# Swapping residues in a nanobody against a CENP-V/GFA domain protein

The target is a CENP-V/GFA domain-containing protein from Pseudomonadota.

Target sequence: MAQAKTGGCLCGGVTYDVRGELRPVVACHCHQCRKTSGHYVAATQAAQADVTIRGDTLRWFRSSDTAERGFCGNCGSNLFWRRHGNPYISIWAGTIDGQTGLRMESQIHTESAGDYYELPHMPVIDQSELS

Starting nanobody, numbered sequentially along the chain: QVQLQESGGGLVQAGGSLRLSCAASGSISSKYSMGWYRQAPGKLRELVAAISSGGSTNYADSVKGRFTISRDNAKNTVYLQMNSLKAEDTAVYYCNALLIKGLKLYNYWGQGTQVTVSS

A model of the two together, with the target as the first chain:
């Protein structure tokens, strides 16, 4: 059994815990990830039922017809992505407290990567939408 | 047993062509993203070309216009046509198959095939 992990935004206004399995980390180079983070995003994923999110500063931005991005309205930290009706939620790996026990193992949307860096040395998955 | 088998590597003169093949078997299906990666001695493995299950392609800048990736789902095989080869293309070329399903990441690598471009 995986131990519970905790995490949150910079100011502490949003916190969460995750019980259960976390997917290996995926780097996403898509346009939205670049705009919201200033770079590519490194995200893990969990079943929504395994995640408890707390705090009054959490806000959701509807980034497409089917998906939304969770962020802290006080400090601006981006934390989550989820598709409506999907049992999974993506969590920005950098928002997990302490050691994650995860590795970044694949990447997506590399066609949109910035010109200022070399791609990470890992396999590319051309999936336009992760679950 | 063996799930990805590369073939078609070898020695070729600069400016020449080679066609690599990667046959997939076992649990690897047409739903996987497939790709070619290469590693020269003393360097890290790098993307050459990838093709999605739906046929969308992605190429490293260094090979655009010279290399073409394609797949034949009926044969469960991915190809890399390499034209206008240069010395810097010398490397071991690896086939990769990758699928994310739920919280699982299924990642398979072939054994690699050597491509040597002589000047």
């Amino acid at each position: 059994m995986a131990q519970a992990k905790t995490g949150g935004c910079l100011c502490g206004g949003v916190t969460y815990d995750v019980r259960g399995e976390l997917r290996p980390v995926v780097a996403c180079h898509c346009h939205q990830c670049r705009k919201t983070s200033g770079h590519y995003v490194a995200a893990t994923q969990a079943a929504q039922a395994d995640v408890t999110i707390r705090g009054d500063t959490l806000r959701w931005f509807r980034s497409s017809d089917t998906a939304e991005r969770g962020f802290c309205g006080n400090c601006g930290s981006n934390l989550f992505w989820r598709r409506h009706g999907n049992p999974y939620i993506s969590i920005w790996a950098g928002t997990i407290d302490g050691q994650t026990g995860l590795r970044m193992e694949s990447q997506i949307h590399t066609e949109s990567a910035g010109d200022y860096y070399e791609l990470p040395h890992m396999p590319v998955i051309d999936q336009s939408e992760l679950s | 047993q063996v799930q990805l088998q590369e073939s078609g590597g070898g020695l070729v003169q600069a400016g020449g062509s080679l066609r690599l093949s990667c046959a997939a078997s076992g649990s690897i299906s047409s739903k996987y993203s497939m790709g070619w990666y290469r590693q020269a001695p003393g360097k890290l493995r790098e993307l050459v070309a990838a093709i999605s299950s739906g046929g969308s392609t992605n190429y490293a800048d260094s090979v655009k216009g010279r290399f073409t990736i394609s797949r034949d789902n009926a044969k469960n095989t991915v190809y890399l046509q390499m034209n206008s080869l240069k010395a810097e293309d010398t490397a071991v070329y690896y086939c990769n198959a990758l699928l994310i399903k739920g919280l699982k990441l299924y990642n398979y690598w072939g054994q690699g095939t050597q491509v040597t471009v002589s000047s």

All structures and outcomes here are computed predictions, and none has been tested experimentally.

## Trial 1

Glutamate in place of the nanobody's Leu98 scores far below the starting design, which remains the incumbent. Leu98, in CDR3, rests against the target's Pro123 and Ile125, whereas the variant has no reliable pose. The likely problem is putting a carboxylate on a nonpolar patch, where it gives up water and gets little in return.

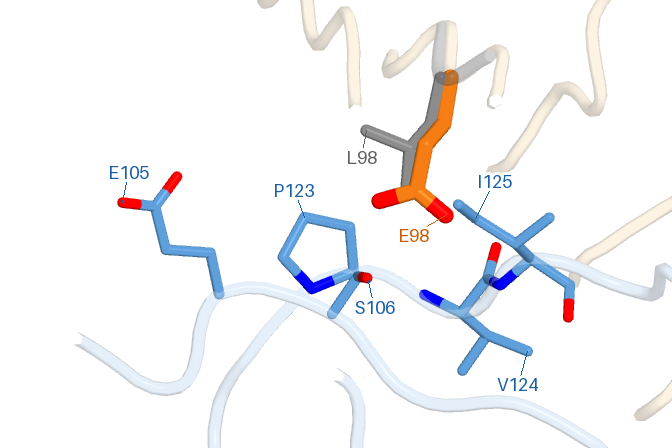
Glutamate (orange) in place of Leu98 (gray), overlaid on the earlier pose, with the target's Pro123, Val124 and Ile125 in blue. Here and below, any dashes link polar atoms that lie close in one sampled model; only those that persist from model to model count as bonds in the text.

## Trial 2

Three CDR3 swaps come together: valine in place of Ile100, alanine in place of Leu103 and glutamine in place of Leu105. Predicted binding is much weaker.

In the incumbent, Ile100 touches the target's Ile125 and Leu130, Leu103 lies among its Glu21, Arg23, Gln45, Ala46 and Tyr88, and Leu105 meets its Pro24. The variant cannot be placed with confidence. Shedding so much hydrophobic surface at once may be responsible, but no single swap can be blamed.

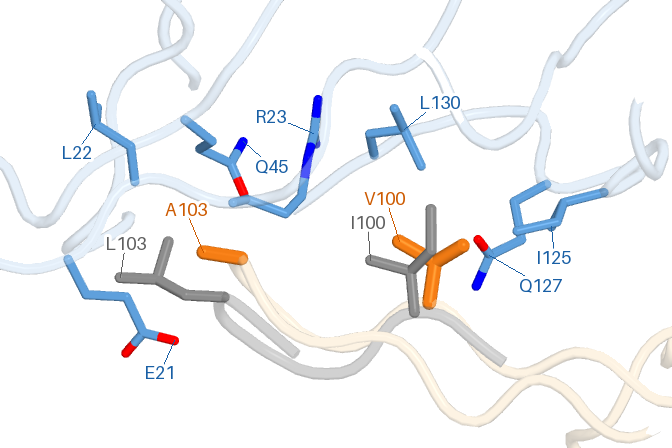
Valine in place of Ile100 and alanine in place of Leu103, overlaid on the earlier pose near the target's Glu21, Arg23, Ile125 and Leu130.

## Trial 3

Valine in place of Ile100, serine in place of Gly102 and glycine in place of Leu103 together score far below the incumbent. No convincing pose emerges. Glycine at 103 removes the side chain that reaches the target's Gln45, Ala46 and Tyr88, and moving a glycine along the loop could also change its shape. The effects cannot be separated here.

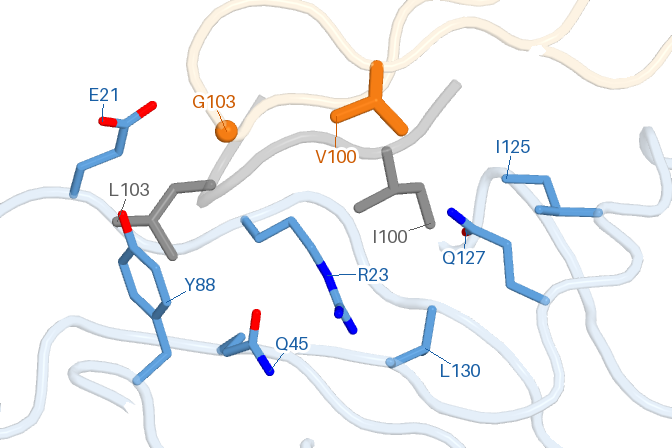
Glycine in place of Leu103 and valine in place of Ile100, overlaid on the earlier pose near the target's Gln45, Tyr88 and Ile125.

## Trial 4

On its own, serine in place of Gly102 is predicted to weaken binding. The glycine only grazes the target's Arg23, Gln45, Tyr88 and Ser131, yet the variant's placement becomes uncertain. Such light contacts explain little. Perhaps CDR3 needs a backbone conformation here that comes more easily to glycine.

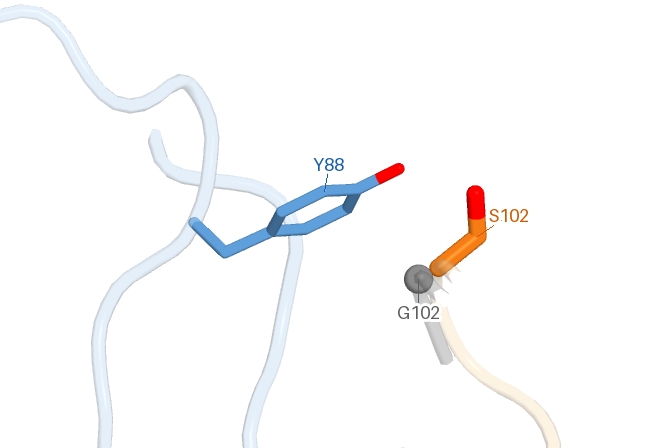
Serine in place of Gly102, overlaid on the earlier pose beside the target's Tyr88.

## Trial 5

With tyrosine in place of Ser56, glycine in place of Ile100 and phenylalanine in place of Asn107, predicted binding is far weaker.

Ser56, in CDR2, only brushes the target's Asp126, and Asn107, in CDR3, only brushes its Pro123. The variant finds no dependable pose. Adding rings at these margins may not make up for losing Ile100's hold on the target's Ile125 and Leu130, though the rings could also be harmful themselves.

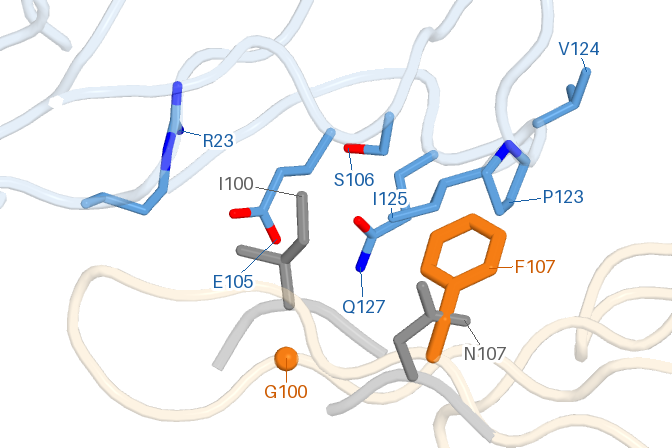
Glycine in place of Ile100 and phenylalanine in place of Asn107, overlaid on the earlier pose near the target's Arg23, Pro123 and Ile125.

## Trial 6

Lysine in place of Asn96, valine in place of Ile100 and alanine in place of Leu103 score above the incumbent. All three CDR3 swaps carry forward.

The nanobody shifts on the target. Lys96 hardly reaches the target's Pro123, which Asn96 pressed against. Val100 now meets the target's Glu129 and Leu130, while Ala103 keeps contact with its Tyr88. In the framework, Tyr37 lets go of the target's Pro123 and Val124, and Leu44 leaves its His121, but Leu47 settles onto its Met122 and Pro123. The backbone of Ser33, in CDR1, gains a hydrogen bond to the target's Glu129.

The valine and alanine also appeared in trial 2, so their company matters. The gain may come from the new seating as a whole, and no swap is isolated as its cause.

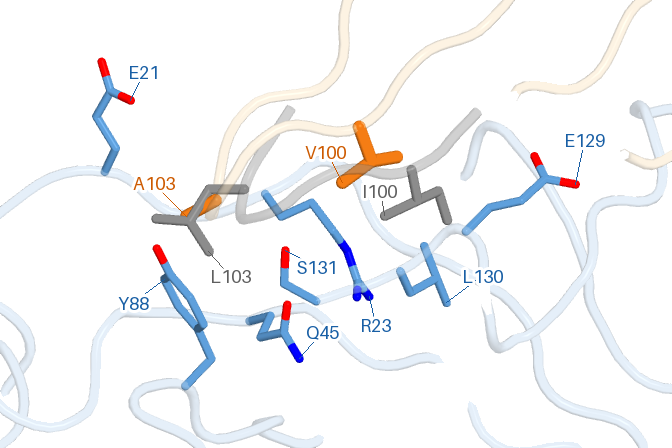
Alanine in place of Leu103 and valine in place of Ile100, with the target's Tyr88, Glu129 and Leu130.

## Trial 7

Phenylalanine in place of Leu98 is predicted to weaken binding sharply. In the shifted pose, the leucine makes only glancing contact with the target's Ser106, Ile125 and Glu129. A larger side chain might seem able to close that gap, but the variant has no trustworthy pose. The ring may not be accommodated in this arrangement.

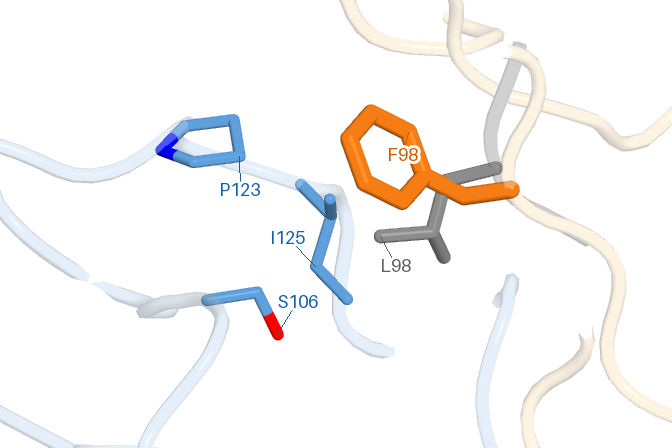
Phenylalanine in place of Leu98, with the target's Ser106, Pro123 and Ile125.

## Trial 8

Leucine in place of Tyr106 scores below the incumbent. Neither side chain at this CDR3 position touches the target consistently, so contacts do not explain the loss. The tyrosine might support the loop from within the nanobody.

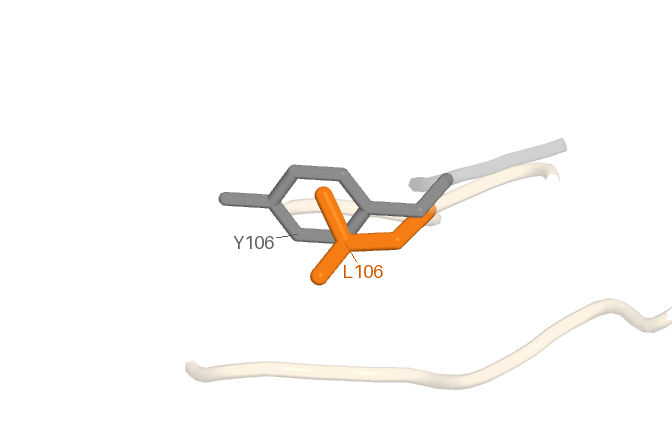
Leucine in place of Tyr106, with no target residue close enough to draw.

## Trial 9

Predicted binding is much weaker with tryptophan in place of Ala103. The alanine sits against the target's Tyr88, and the variant loses any well-defined pose. This site held leucine in the starting design, but a rigid indole is probably more than it can take.

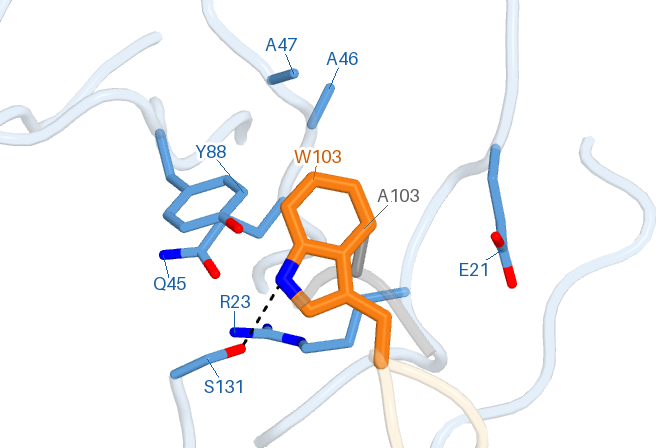
Tryptophan in place of Ala103, with the target's Glu21, Arg23, Gln45 and Tyr88.

## Trial 10

Glutamine in place of Leu105 is predicted to strengthen binding greatly, and this variant becomes the incumbent.

Gln105 preserves the contact with the target's Pro24 and adds a hydrogen bond to its Glu105. That suggests a good match to a mixed surface: the carbon stretch lies on the proline while the amide serves a carboxylate that leucine cannot. The nanobody's Ser33 also gains a hydrogen bond to the backbone of the target's Val124, and Ala103 reaches the target's Glu21.

This design differs from the variant in trial 2 only by Lys96, so the lysine matters in this combination, although its scant contact does not show why.

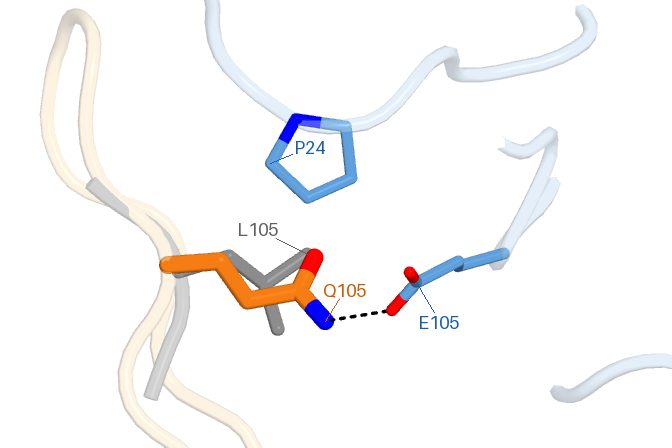
Glutamine in place of Leu105, with the target's Pro24 and Glu105.

## Trial 11

Phenylalanine in place of Leu98, now alongside Gln105, scores above the incumbent and is kept.

Leu98 has by now regained contact with the target's Pro123 and Ile125, and the ring covers these while extending to its Ser106. Ser33 trades its contacts with the target's Val124 and Ile125 for a hydrogen bond to its Glu129. Ser56 bonds to the target's Asp126, and Ala103 returns to its Tyr88.

The only sequence difference from trial 7 is Gln105, which plausibly positions CDR3 so that the ring fits. A swap is worth revisiting when its surroundings change.

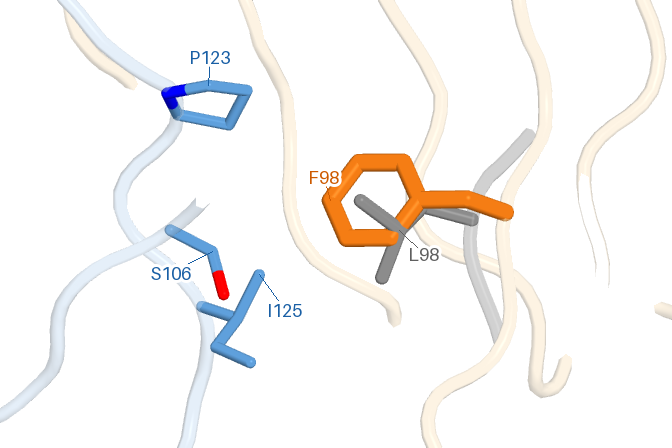
Phenylalanine in place of Leu98, with the target's Ser106, Pro123 and Ile125.

## Trial 12

Leucine in place of Asn58 scores far below the incumbent. This CDR2 asparagine hydrogen-bonds to the backbone of the target's Met122 and Val124 and nestles against its Pro123 and Val124. Leucine is similar in size but cannot make those bonds, which probably explains why no reliable pose remains. A stretch of hydrophobic residues can still need a polar partner for its backbone.

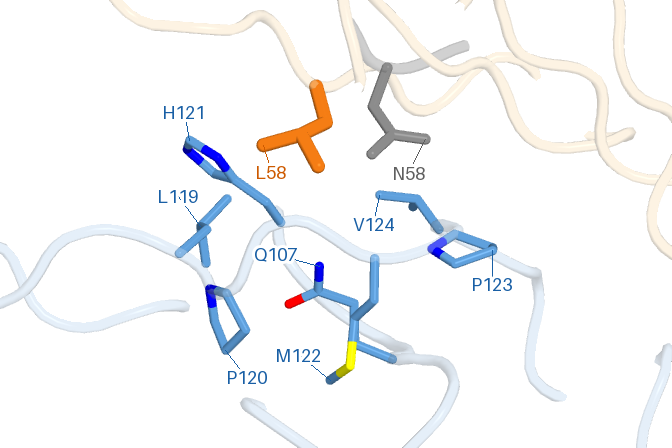
Leucine in place of Asn58, with the target's Met122, Pro123 and Val124.

## Trial 13

Restoring leucine in place of Ala103 is predicted to weaken binding. Like alanine, it touches the target's Glu21, Ala46 and Tyr88, and it adds side-chain contact with the target's Arg23 and Gln45. However, alanine's backbone-to-backbone hydrogen bond with that Arg23 disappears, and Phe98 loses the target's Ser106. The smaller residue seems to let the loop seat better, outweighing the extra contact.

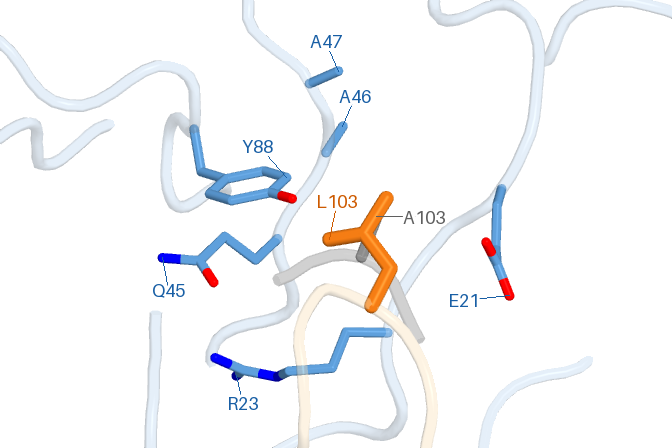
Leucine in place of Ala103, with the target's Glu21, Arg23, Gln45 and Tyr88.

## Trial 14

Histidine in place of Ser52 leaves predicted binding far weaker. The serine, in CDR2, tucks against the target's Ile125 and hydrogen-bonds to its Asp126. The variant cannot be confidently docked. Histidine can form hydrogen bonds too, but its ring is probably too large for a spot suited to a short hydroxyl.

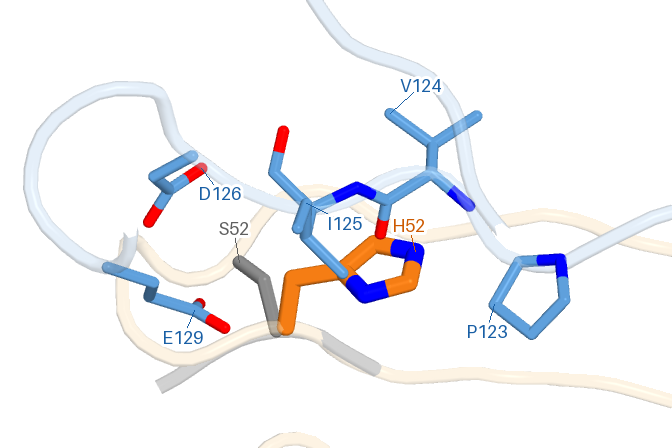
Histidine in place of Ser52, overlaid on the earlier pose near the target's Ile125, Asp126 and Glu129.

## Trial 15

Leucine in place of Ala50 also scores far below the incumbent. The alanine's methyl group, in CDR2, already touches the target's Pro123, and the variant has no settled pose. Leucine is nonpolar as well, so crowding is the likelier explanation.

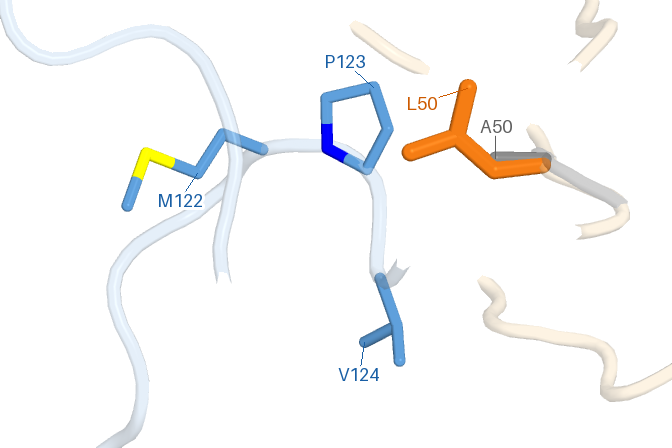
Leucine in place of Ala50, overlaid on the earlier pose near the target's Met122, Pro123 and Val124.

## Trial 16

Serine in place of Gly54, leucine in place of Ala103 and arginine in place of Lys104 are together predicted to weaken binding substantially.

In CDR2, Ser54 keeps glycine's backbone hydrogen bond to the target's Asp126 and adds one from its side chain. Ser53 also bonds to that aspartate, but Ser56 releases it. Ser53 no longer rests on the target's Glu129, nor Asn58 on its Pro123. In CDR3, Arg104 retains the salt bridge to the target's Glu21 without lysine's close packing, and Leu103 again lacks the backbone bond to the target's Arg23. The leucine probably contributes, given trial 13, but the other swaps' shares are unknown.

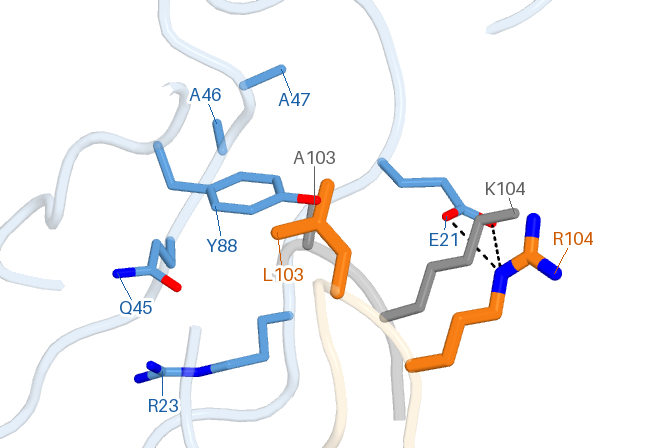
Leucine in place of Ala103 and arginine in place of Lys104, with the target's Glu21, Arg23 and Tyr88.

## Trial 17

With glycine in place of Asn58, predicted binding is much weaker. The hydrogen bonds to the target's backbone vanish, and glycine merely skims its Thr110, Leu119 and Val124. The nanobody moves, with Leu47 leaving the target's Met122 and Pro123, and Ser33 losing its bond to the target's Glu129. Taken with trial 12, this suggests that the amide anchors the pose.

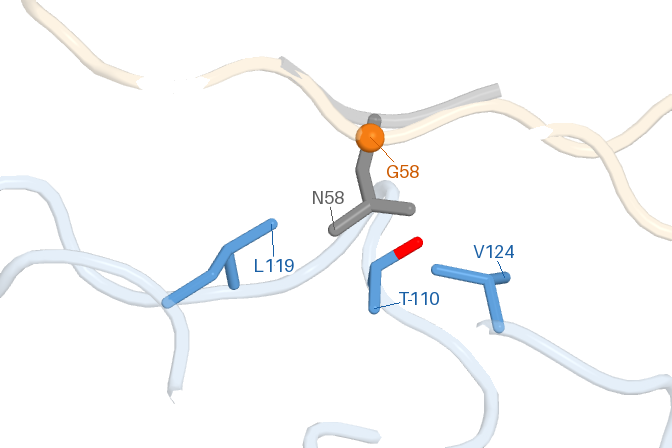
Glycine in place of Asn58, with the old binder overlaid on the new pose near the target's Thr110, Leu119 and Val124.

## Trial 18

Asparagine in place of Gly54, serine in place of Asn58 and isoleucine in place of Ala103 score below the incumbent.

Asn54 adds side-chain contact and hydrogen bonding with the target's Asp126, which again gains Ser53 as a partner and loses Ser56. Ser58 keeps a bond to the backbone of the target's Val124 but not its Met122. Ile103 reaches the target's Gln45 but lacks the backbone bond to its Arg23, and Phe98 slips off its Ser106. The drop is milder than with leucine or glycine at 58, which fits serine doing part of asparagine's job, though the swaps are not separated.

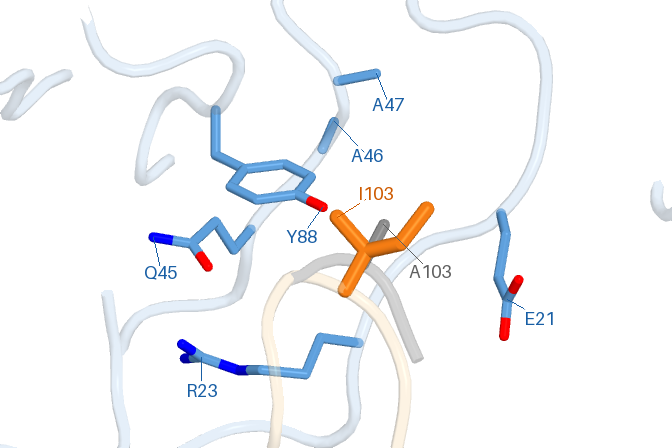
Isoleucine in place of Ala103, with the target's Glu21, Arg23, Gln45 and Tyr88.

## What this target wants from a binder

The best design is the incumbent from trial 11, carrying Lys96, Phe98, Val100, Ala103 and Gln105. It scores far above the start, with a confidently predicted interface.

Final sequence: QVQLQESGGGLVQAGGSLRLSCAASGSISSKYSMGWYRQAPGKLRELVAAISSGGSTNYADSVKGRFTISRDNAKNTVYLQMNSLKAEDTAVYYCKAFLVKGAKQYNYWGQGTQVTVSS

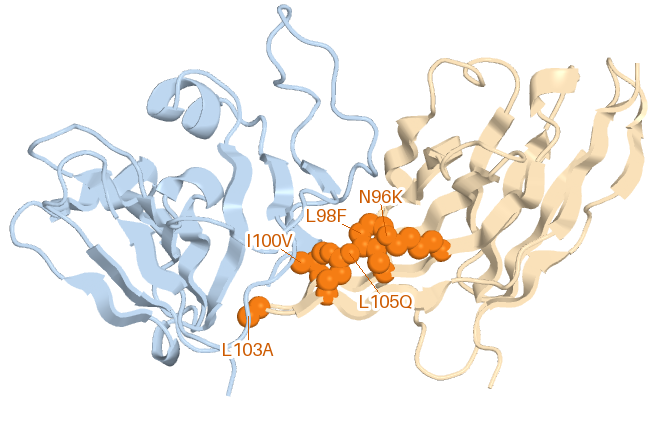
The final complex, with the target in pale blue, the nanobody in pale orange and the changed side chains as orange spheres.

The predictions favor a close fit along the target's stretch from Met122 to Leu130. The nanobody's Leu47, Ala50, Phe98 and Val100 provide nonpolar cover, while Asn58 offers an amide to the target's backbone. Small residues supply hydrogen bonds to the target's acids: Ser52, Gly54 and Ser56 to Asp126, and Ser33 and Ser53 to Glu129.

In CDR3, the predictions favor a small residue at 103, whose backbone pairs with the target's Arg23, and a positive charge at 104 for its Glu21. Glutamine at 105 suits the target's Pro24 and Glu105. Phenylalanine at 98 helps only once that glutamine is present, and Lys96 is worth keeping although its role is unclear.

The predictions argue against glutamate at 98, extra bulk at 50, 52 or 103, and removing the amide at 58. They also favor keeping Gly102 and Tyr106, despite their slight or absent contact. Above all, judge each swap in its current setting, since added contact at one position can cost hydrogen bonds or packing elsewhere.